Substitutions in a nanobody against a mycobacterial aminoglycoside phosphotransferase

The target is an aminoglycoside phosphotransferase from Mycobacterium, possibly just one domain of it: MGVLERADDLAVRVFWFLGDHWLGHRSPTDEEVGELRAAAFQFSEEEAHGYDPLVARACDMATAVLELLSPLRTPDSVAKLKDASDAYQQARLR

The starting binder is a nanobody: QVQLVESGGGLVQAGGSLRLSCAASGYTRGIYEMGWFRQAPGKEREGVAAMLIHFGKPLYADSVKGRFTISRDKGKNTVYLQMDSLKPEDTATYYCAAAQPSPDGKEVEHWGQGTQVTVSS

The predicted pose of the binder on its target:
């Protein structure tokens, strides 16, 4: 799977995760969490620091996912993920 | 089998410093997060600091921000916790933990045996 396909896949998973979690007001299942984490793992630190701004925005989403799923997540972790998702969507439109 | 080796614990006076280290070995897949939890007698285990190794991002519990600094060794799955301005309430057993991806997308967590940190007044 190419990097753009991985980025779009992550963005779709984040979109539905945020929608189901916020709009549905329900806890994610272990399977949903595992799938989201796996999608985030498809990105690397090298890609995060690369020169492609769209890939960088995808890596911001991946980082925000892993932060949200960490035991050390902050109260703002959901908002950070939403902001990263919005930023990716804006970059993707260009 | 992933193995985690902690070191650097000990007895120190309040206001003092300690540096913990944790090295991961025996892994066949990349470690994406490493860090420390602590547990004091009669309390639940709590997260202290973590490094999102996959992206190089530190995370901290509010109670240690500004006093503790997590860092990593380049090219190794080794993290360090510099603990400055130690307080008696930092007294606990500190456990290194590491997380890695599994083939089915779930997380596999590994834990060290713990190292004692005692801060006397």
């Amino acid at each position: 799977m190419g990097v753009l396909e991985r980025a779009d896949d992550l963005a779709v998973r984040v979109f539905w995760f945020l929608g189901d979690h916020w709009l549905g007001h329900r806890s994610p299942t272990d399977e949903e969490v595992g799938e989201l984490r796996a999608a985030a793992f498809q990105f690397s630190e090298e890609e995060a620091h690369g020169y492609d701004p769209l890939v960088a925005r995808a890596c911001d989403m991946a980082t925000a996912v892993l932060e949200l799923l960490s035991p050390l997540r902050t109260p703002d972790s959901v908002a950070k993920l939403k902001d990263a998702s919005d930023a990716y969507q804006q970059a993707r439109l260009r | 089998q992933v193995q985690l080796v902690e070191s650097g614990g000990g007895l120190v006076q309040a206001g003092g410093s300690l540096r913990l280290s944790c090295a991961a070995s025996g892994y066949t897949r990349g470690i994406y997060e490493m860090g420390w939890f602590r547990q004091a007698p009669g309390k639940e285990r709590e997260g202290v600091a973590a490094m999102l190794i996959h992206f190089g991002k530190p995370l901290y519990a509010d109670s240690v921000k500004g006093r503790f600094t997590i860092s990593r060794d380049k090219g190794k799955n080794t993290v360090y916790l510099q603990m400055d301005s130690l307080k008696p309430e930092d007294t606990a057993t500190y456990y290194c933990a590491a997380a890695q991806p599994s083939p089915d997308g779930k997380e596999v967590e590994h834990w060290g045996q713990g190292t004692q940190v005692t801060v006397s007044s």

The site spans the target's helices and loops from roughly Gly34 to Lys80. It mixes nonpolar side chains, such as Phe41, Phe43, Leu66 and Pro71, with the charges of Arg37, Glu45 and Glu67. Numbering runs sequentially along each chain and follows no antibody scheme. Every structure and binding outcome here is computed; none is measured.

Claim: changing the binder's histidine 54 to glycine and proline 101 to isoleucine leaves predicted binding about the same. True or false? False; the mutant is predicted to bind far better. In CDR2, His54 lay against the target's Phe41 and Phe43 and hydrogen-bonded to their backbone, whereas Gly54 makes a backbone-to-backbone hydrogen bond with target Glu45. In CDR3, Pro101 met only target Phe41, while the longer isoleucine also reaches Arg37 and Ala38. Either substitution could be responsible, and both enter the running best.

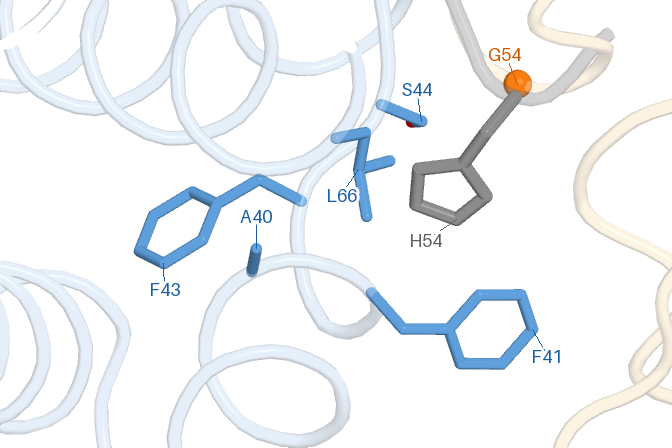
Histidine 54 to glycine near target Phe41, Phe43 and Ser44, with the old side chain gray, the new orange and target residues blue. Dashes in these pictures mark polar contacts in a single prediction; some don't hold up in repeat predictions, and the text doesn't count them.

Could phenylalanine 55 to valine, with glycine 105 to asparagine, cost the binder some grip? Yes, the predicted grip loosens greatly. The CDR2 ring of Phe55 nestled among the target's Phe43, Ser44, Cys59, Ala62 and Leu66; valine only grazes that area. Position 105, in CDR3, loses its backbone hydrogen bond to target Arg37. An underfilled pocket is a plausible cause, though not isolated here.

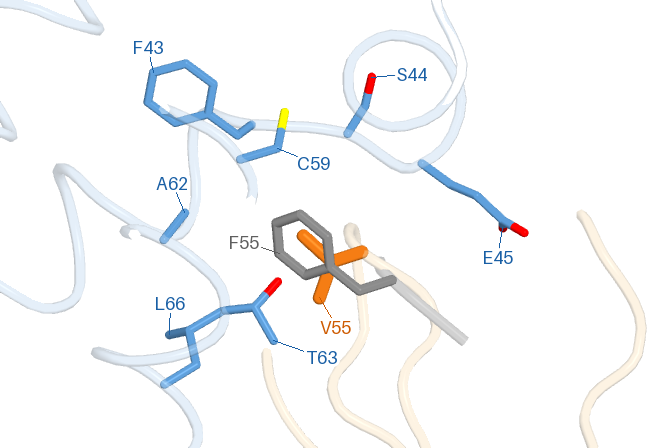
Phenylalanine 55 to valine, with target Phe43, Ala62 and Leu66.

Does tyrosine 32 to asparagine, with leucine 52 to valine, undermine what the running best does well? Yes, predicted binding is far worse, and the mutant has no reliable placement. Tyr32, in CDR1, hydrogen-bonded to target Arg37 and touched Phe41 and Leu66, while Leu52, in CDR2, rested on target Leu66 and Glu67. Shortening both probably removes too much contact surface.

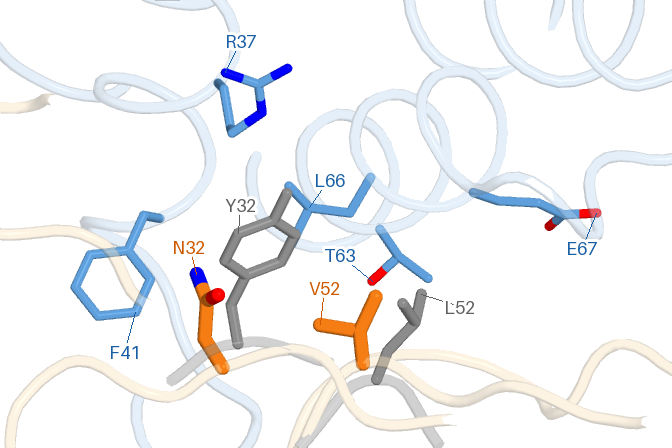
Tyrosine 32 to asparagine and leucine 52 to valine, overlaid on the earlier pose by target Arg37, Phe41 and Leu66.

Suppose leucine 52 to isoleucine and glycine 54 to leucine together leave binding about equal. True or false? False; the prediction is far worse, with no trustworthy pose. Branching nearer the backbone might spoil the fit of position 52 against target Leu66 and Glu67, or leucine might crowd the turn that meets target Glu45.

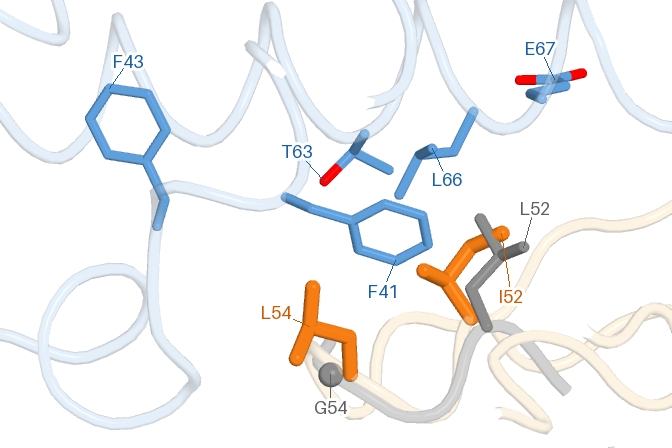
Leucine 52 to isoleucine and glycine 54 to leucine, near target Phe41, Leu66 and Glu67.

Could leucine 52 to isoleucine, paired with glycine 54 to isoleucine, weaken the hold? Yes, the modelled hold is far weaker, and the placement is again uncertain. Both this pair and the previous one put bulk where glycine approached target Glu45, but both also alter position 52, so the blame stays unassigned.

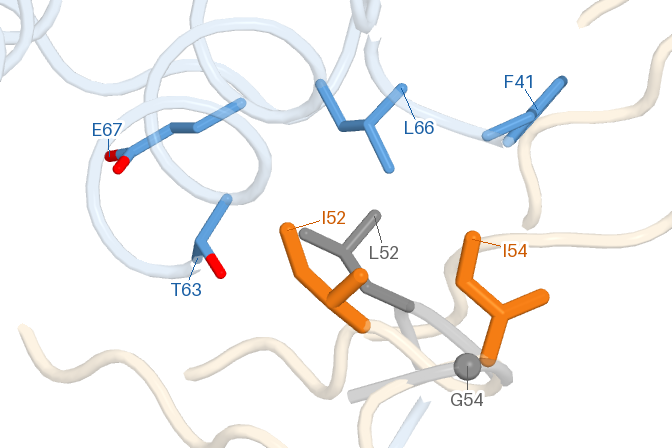
Glycine 54 to isoleucine and leucine 52 to isoleucine, near target Phe41, Leu66 and Glu67.

Does alanine 99 to arginine undercut the running best? No, it builds on it: predicted binding improves, and the substitution is kept. This CDR3 alanine had no lasting contact. Arginine reaches out to hydrogen-bond with the backbone of target Leu69 and lie against Pro71. Those gains apparently outweigh having the like charge of target Arg37 nearby.

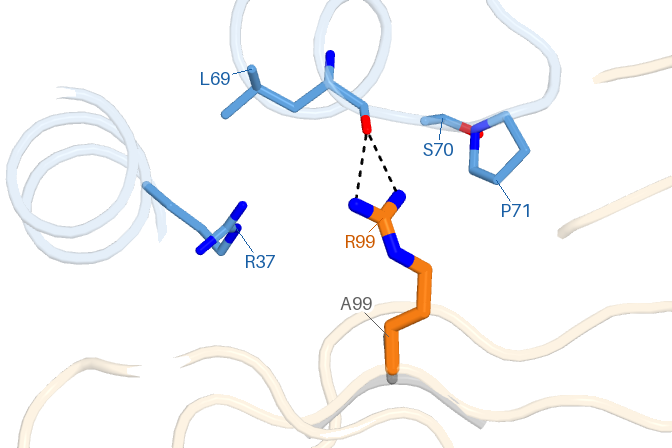
Alanine 99 to arginine, with target Arg37, Leu69 and Pro71.

Claim: the phenylalanine 55 to tryptophan mutant and the running best bind about equally. True or false? False; the mutant is expected to bind worse. Tryptophan gains target Phe41 and a hydrogen bond to the Phe43 backbone, but gives up Cys59 and Ala62. The binder's Tyr32 also loses target Arg37 and Leu66, suggesting that the larger ring shifts its surroundings.

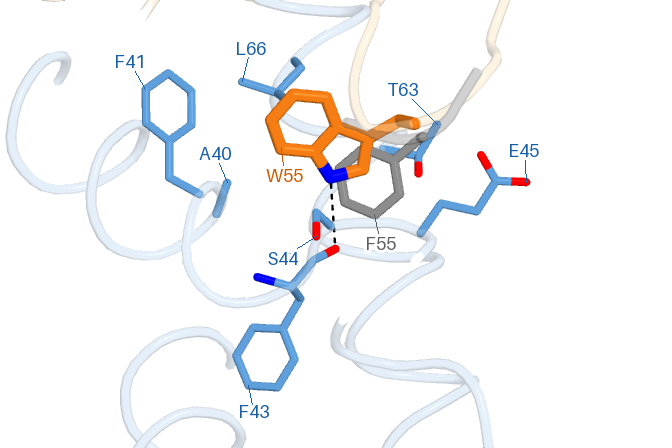
Phenylalanine 55 to tryptophan, with target Phe41, Phe43, Ser44 and Leu66.

Could glycine 54 to serine loosen the grip? Yes, the computed grip loosens. The backbone bond with target Glu45 survives, and the binder's Phe55 even adds target Thr63, so the contacts do not explain it. Perhaps this turn needs backbone angles that glycine adopts most easily.

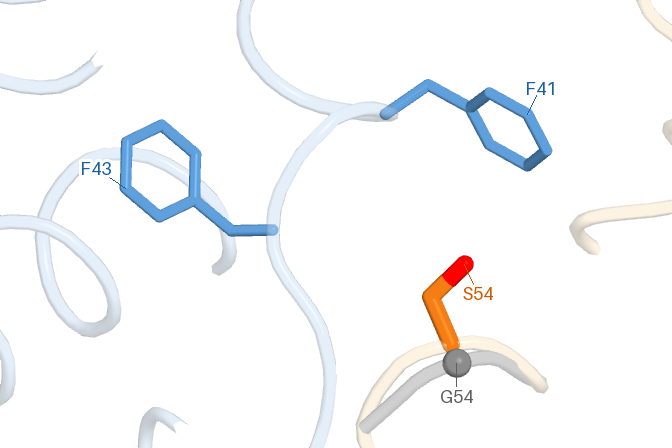
Glycine 54 to serine, beside target Phe41 and Phe43.

Does glycine 30 to threonine, with leucine 59 to valine, set the binder back? Yes, far back in predicted binding, with no dependable pose. Gly30, in CDR1, only brushed target Phe41, while Leu59, in CDR2, leaned on target Glu67 and Leu72. Valine may fall short of them, or threonine may disturb CDR1.

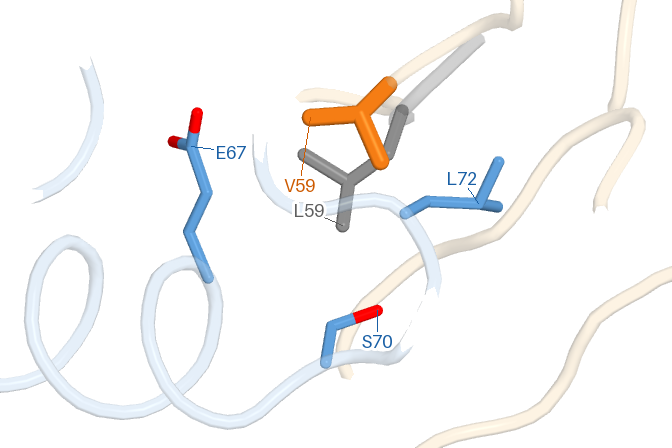
Leucine 59 to valine, overlaid on the earlier pose by target Glu67, Ser70 and Leu72.

Phenylalanine 55 to tyrosine, with glycine 105 to tyrosine, makes little difference to binding. True or false? False; the mutant is predicted to bind worse. Tyr55 hydrogen-bonds to the backbone of target Ala40 and Phe43 but loses Ser44 and Cys59. Tyr105 covers target Gly34, Glu35 and Ala38, in an area glycine scarcely reached. New contacts evidently need not add up to a better fit.

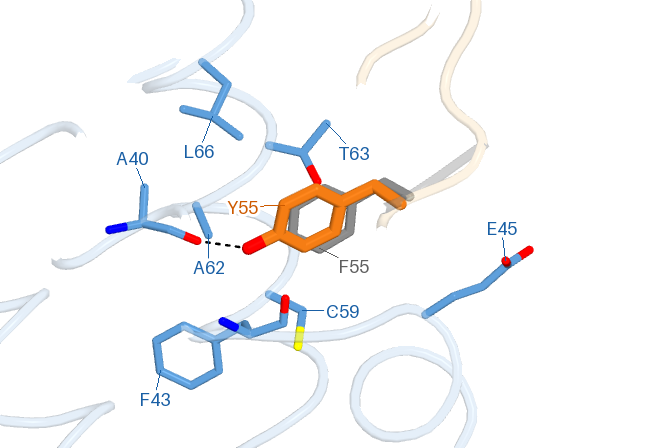
Phenylalanine 55 to tyrosine, with target Ala40, Phe43, Cys59 and Leu66.

Could glycine 30 to phenylalanine and leucine 59 to lysine cost some grip? Yes, the predicted loss is large, and the binder's position is unresolved. Lysine might seem to suit target Glu67, but it replaces a nonpolar partner for Leu72 and brings positive charge toward target Lys80. The new ring near target Phe41 is an equally possible culprit.

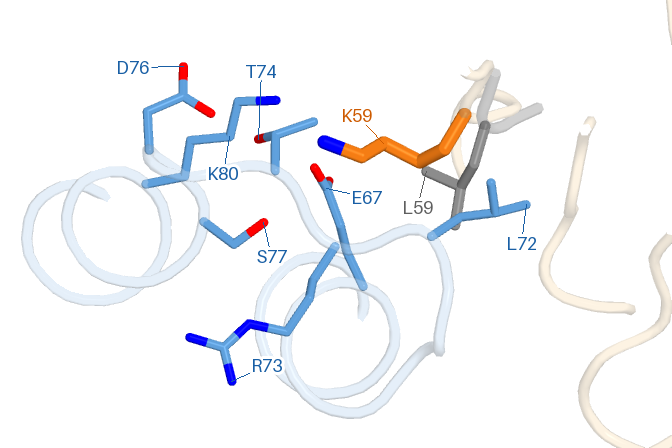
Leucine 59 to lysine, overlaid on the earlier pose by target Glu67, Leu72 and Lys80.

Does glutamate 33 to glutamine, with arginine 99 to asparagine, undermine the running best? Yes, modelled binding is far worse, and the nanobody sits differently. Position 33, in CDR1, trades its hydrogen bond with target Ser70 for one with Gln89. Asn99 keeps none of arginine's contacts with target Leu69 and Pro71. Together, the old residues may anchor the binder to this loop.

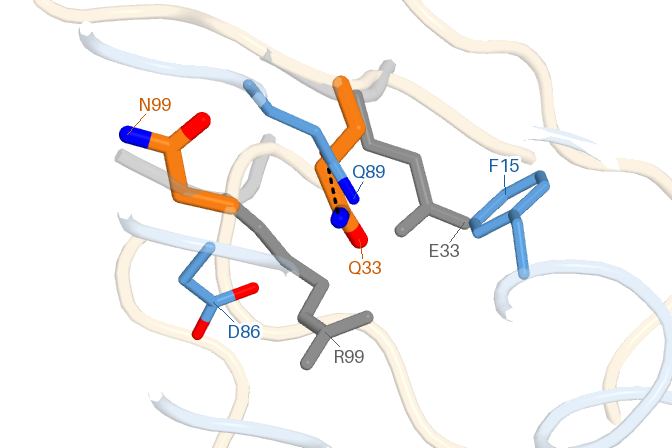
Glutamate 33 to glutamine and arginine 99 to asparagine, with the old binder overlaid on the new pose near target Phe15, Asp86 and Gln89.

Claim: glycine 54 to leucine, alone, binds about as well as the running best. True or false? False; it is predicted to bind far worse. Leucine keeps the backbone bond with target Glu45 and adds contact with Phe41, so no lost contact accounts for this. As with serine, strain or crowding in the turn is a reasonable guess.

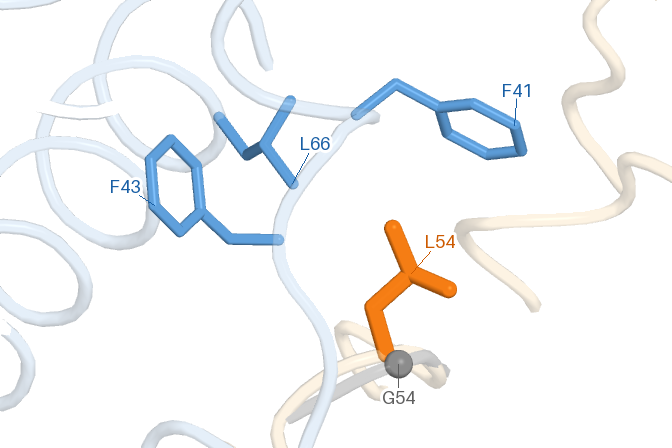
Glycine 54 to leucine, with target Phe41, Phe43 and Leu66.

Could leucine 59 to phenylalanine, with arginine 99 to asparagine, slacken the hold? Yes, the expected hold is far weaker, and no convincing pose emerges. Asparagine is probably too short to reach target Leu69 and Pro71 as arginine did, and a rigid ring may fit poorly between target Glu67 and Leu72. Their shares cannot be separated.

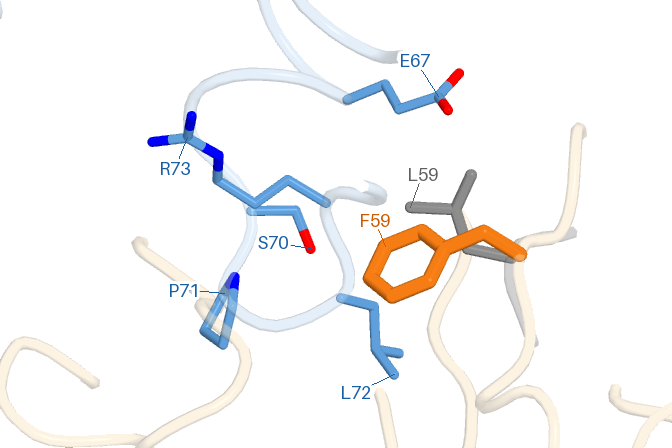
Leucine 59 to phenylalanine, overlaid on the earlier pose by target Glu67, Pro71 and Leu72.

Does phenylalanine 55 to histidine erode what the binder has? Yes, predicted binding is worse. Histidine hydrogen-bonds to target Thr63 and the Phe43 backbone, but loses Ser44 and Cys59. This largely nonpolar pocket seems to value a well-fitted hydrophobic ring above extra hydrogen bonds.

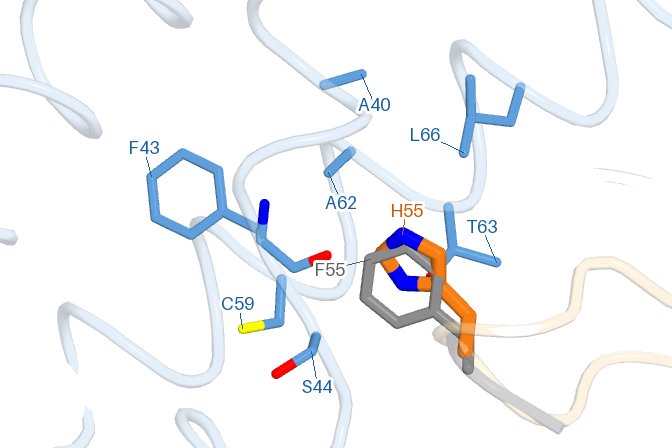
Phenylalanine 55 to histidine, with target Phe43, Cys59, Thr63 and Leu66.

Glycine 54 to serine plus isoleucine 101 to leucine leaves binding about level. True or false? False; the computed result is far worse. Ser54 retains the bond with target Glu45, while Leu101 keeps target Phe41 but exchanges Arg37 for Ala38. Serine alone cost less, which suggests that isoleucine's shape suits position 101 better.

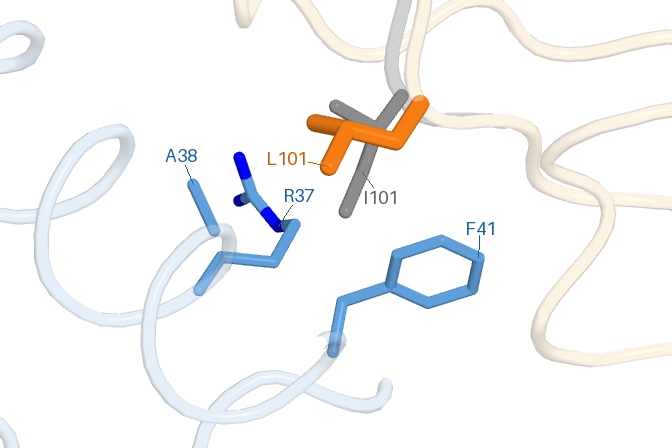
Isoleucine 101 to leucine, with target Arg37, Ala38 and Phe41.

Could glycine 30 to glutamate and tyrosine 32 to aspartate cost the binder its hold? Yes, the predicted hold weakens sharply, and the pose is in doubt. Acids might attract target Arg37, but they would also sit near the nonpolar Phe41, and aspartate cannot replace tyrosine's ring against Phe41 and Leu66.

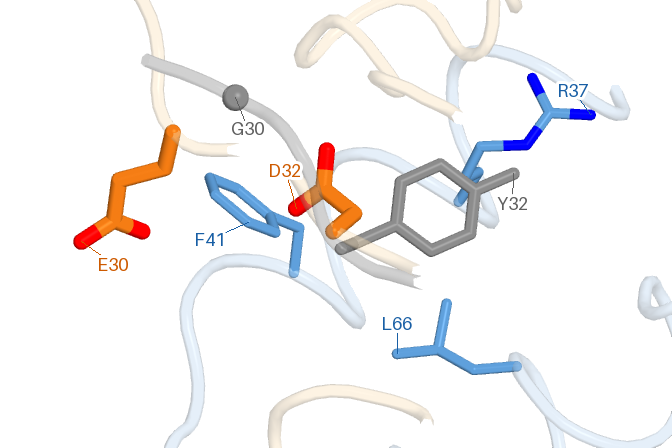
Tyrosine 32 to aspartate and glycine 30 to glutamate, overlaid on the earlier pose by target Arg37, Phe41 and Leu66.

Does phenylalanine 55 to tyrosine, with glutamate 107 to asparagine, detract from the running best? Yes, the mutant is modelled to bind worse. Asn107, in CDR3, still touches target Arg37 but cannot keep the salt bridge. Tyr55 stays in the pocket and hydrogen-bonds to the backbone of target Ala40, while the binder's Gly54 loses its bond with target Glu45. Either loss could matter.

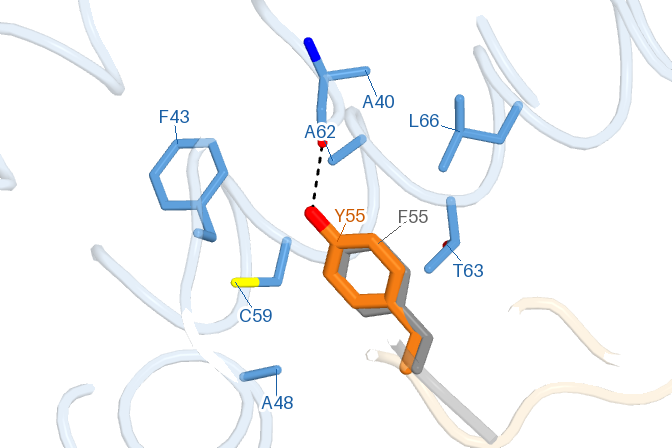
Phenylalanine 55 to tyrosine, with target Ala40, Phe43, Ala48 and Thr63.

Claim: with aspartate 104 to glycine and glycine 105 to asparagine, the mutant and the running best bind about equally. True or false? False; the mutant is predicted to bind better, and both substitutions are kept. Position 104, in CDR3, has no stable target contact either way. Asn105 settles against target Gly34 and Ala38, where glycine made only fleeting contact with the helix, and the binder's Phe55 adds target Thr63. Asn105 found no steady partner when paired with Val55, so its value may depend on context, perhaps on a flexible Gly104.

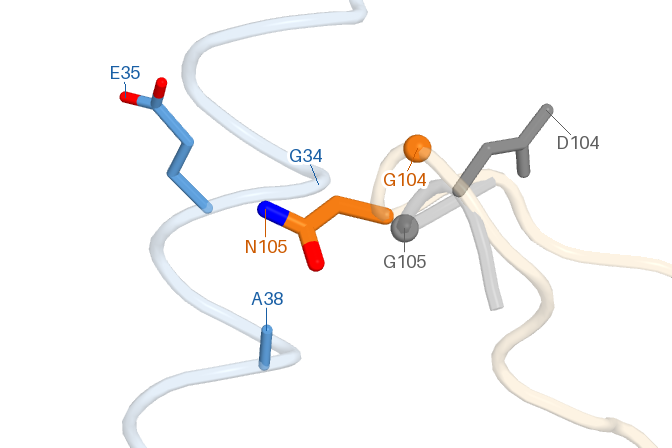
Glycine 105 to asparagine and aspartate 104 to glycine, beside target Gly34, Glu35 and Ala38.

The best design overall carries Gly54, Arg99, Ile101, Gly104 and Asn105. It is predicted to bind far better than the starting nanobody, with a confidently modelled interface.

Its sequence is: QVQLVESGGGLVQAGGSLRLSCAASGYTRGIYEMGWFRQAPGKEREGVAAMLIGFGKPLYADSVKGRFTISRDKGKNTVYLQMDSLKPEDTATYYCAARQISPGNKEVEHWGQGTQVTVSS

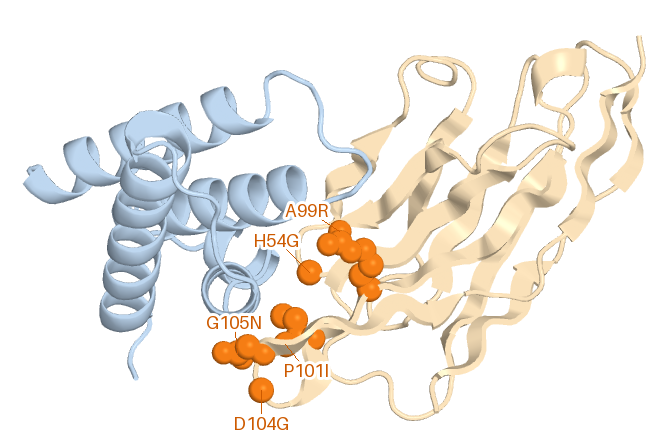
The whole final complex, with the target pale blue, the binder pale orange and side chains that differ from the start as orange spheres.

What, then, does this target want? The predictions favor phenylalanine at binder position 55, filling the pocket formed by target Phe43, Cys59, Ala62 and Leu66, with glycine at 54 bonding to the backbone of target Glu45. They favor a long arginine at 99 reaching target Leu69 and Pro71, isoleucine at 101 against target Arg37 and Phe41, and the pairing of Gly104 with Asn105 beside the target's Gly34 and Ala38.

They also support keeping the binder's aromatic Tyr32, nonpolar Leu52 and Leu59, and acidic Glu33 and Glu107, although these were only changed in pairs. The binder's Lys57 forms a salt bridge with target Glu67, its framework Arg72 and Lys74 do so with target Glu45, and its Phe37 meets target Pro71; none of these was varied.

The predictions disfavor adding a side chain at 54, making 55 smaller, larger or more polar, and trading a snug nonpolar fit for extra hydrogen bonds or charge.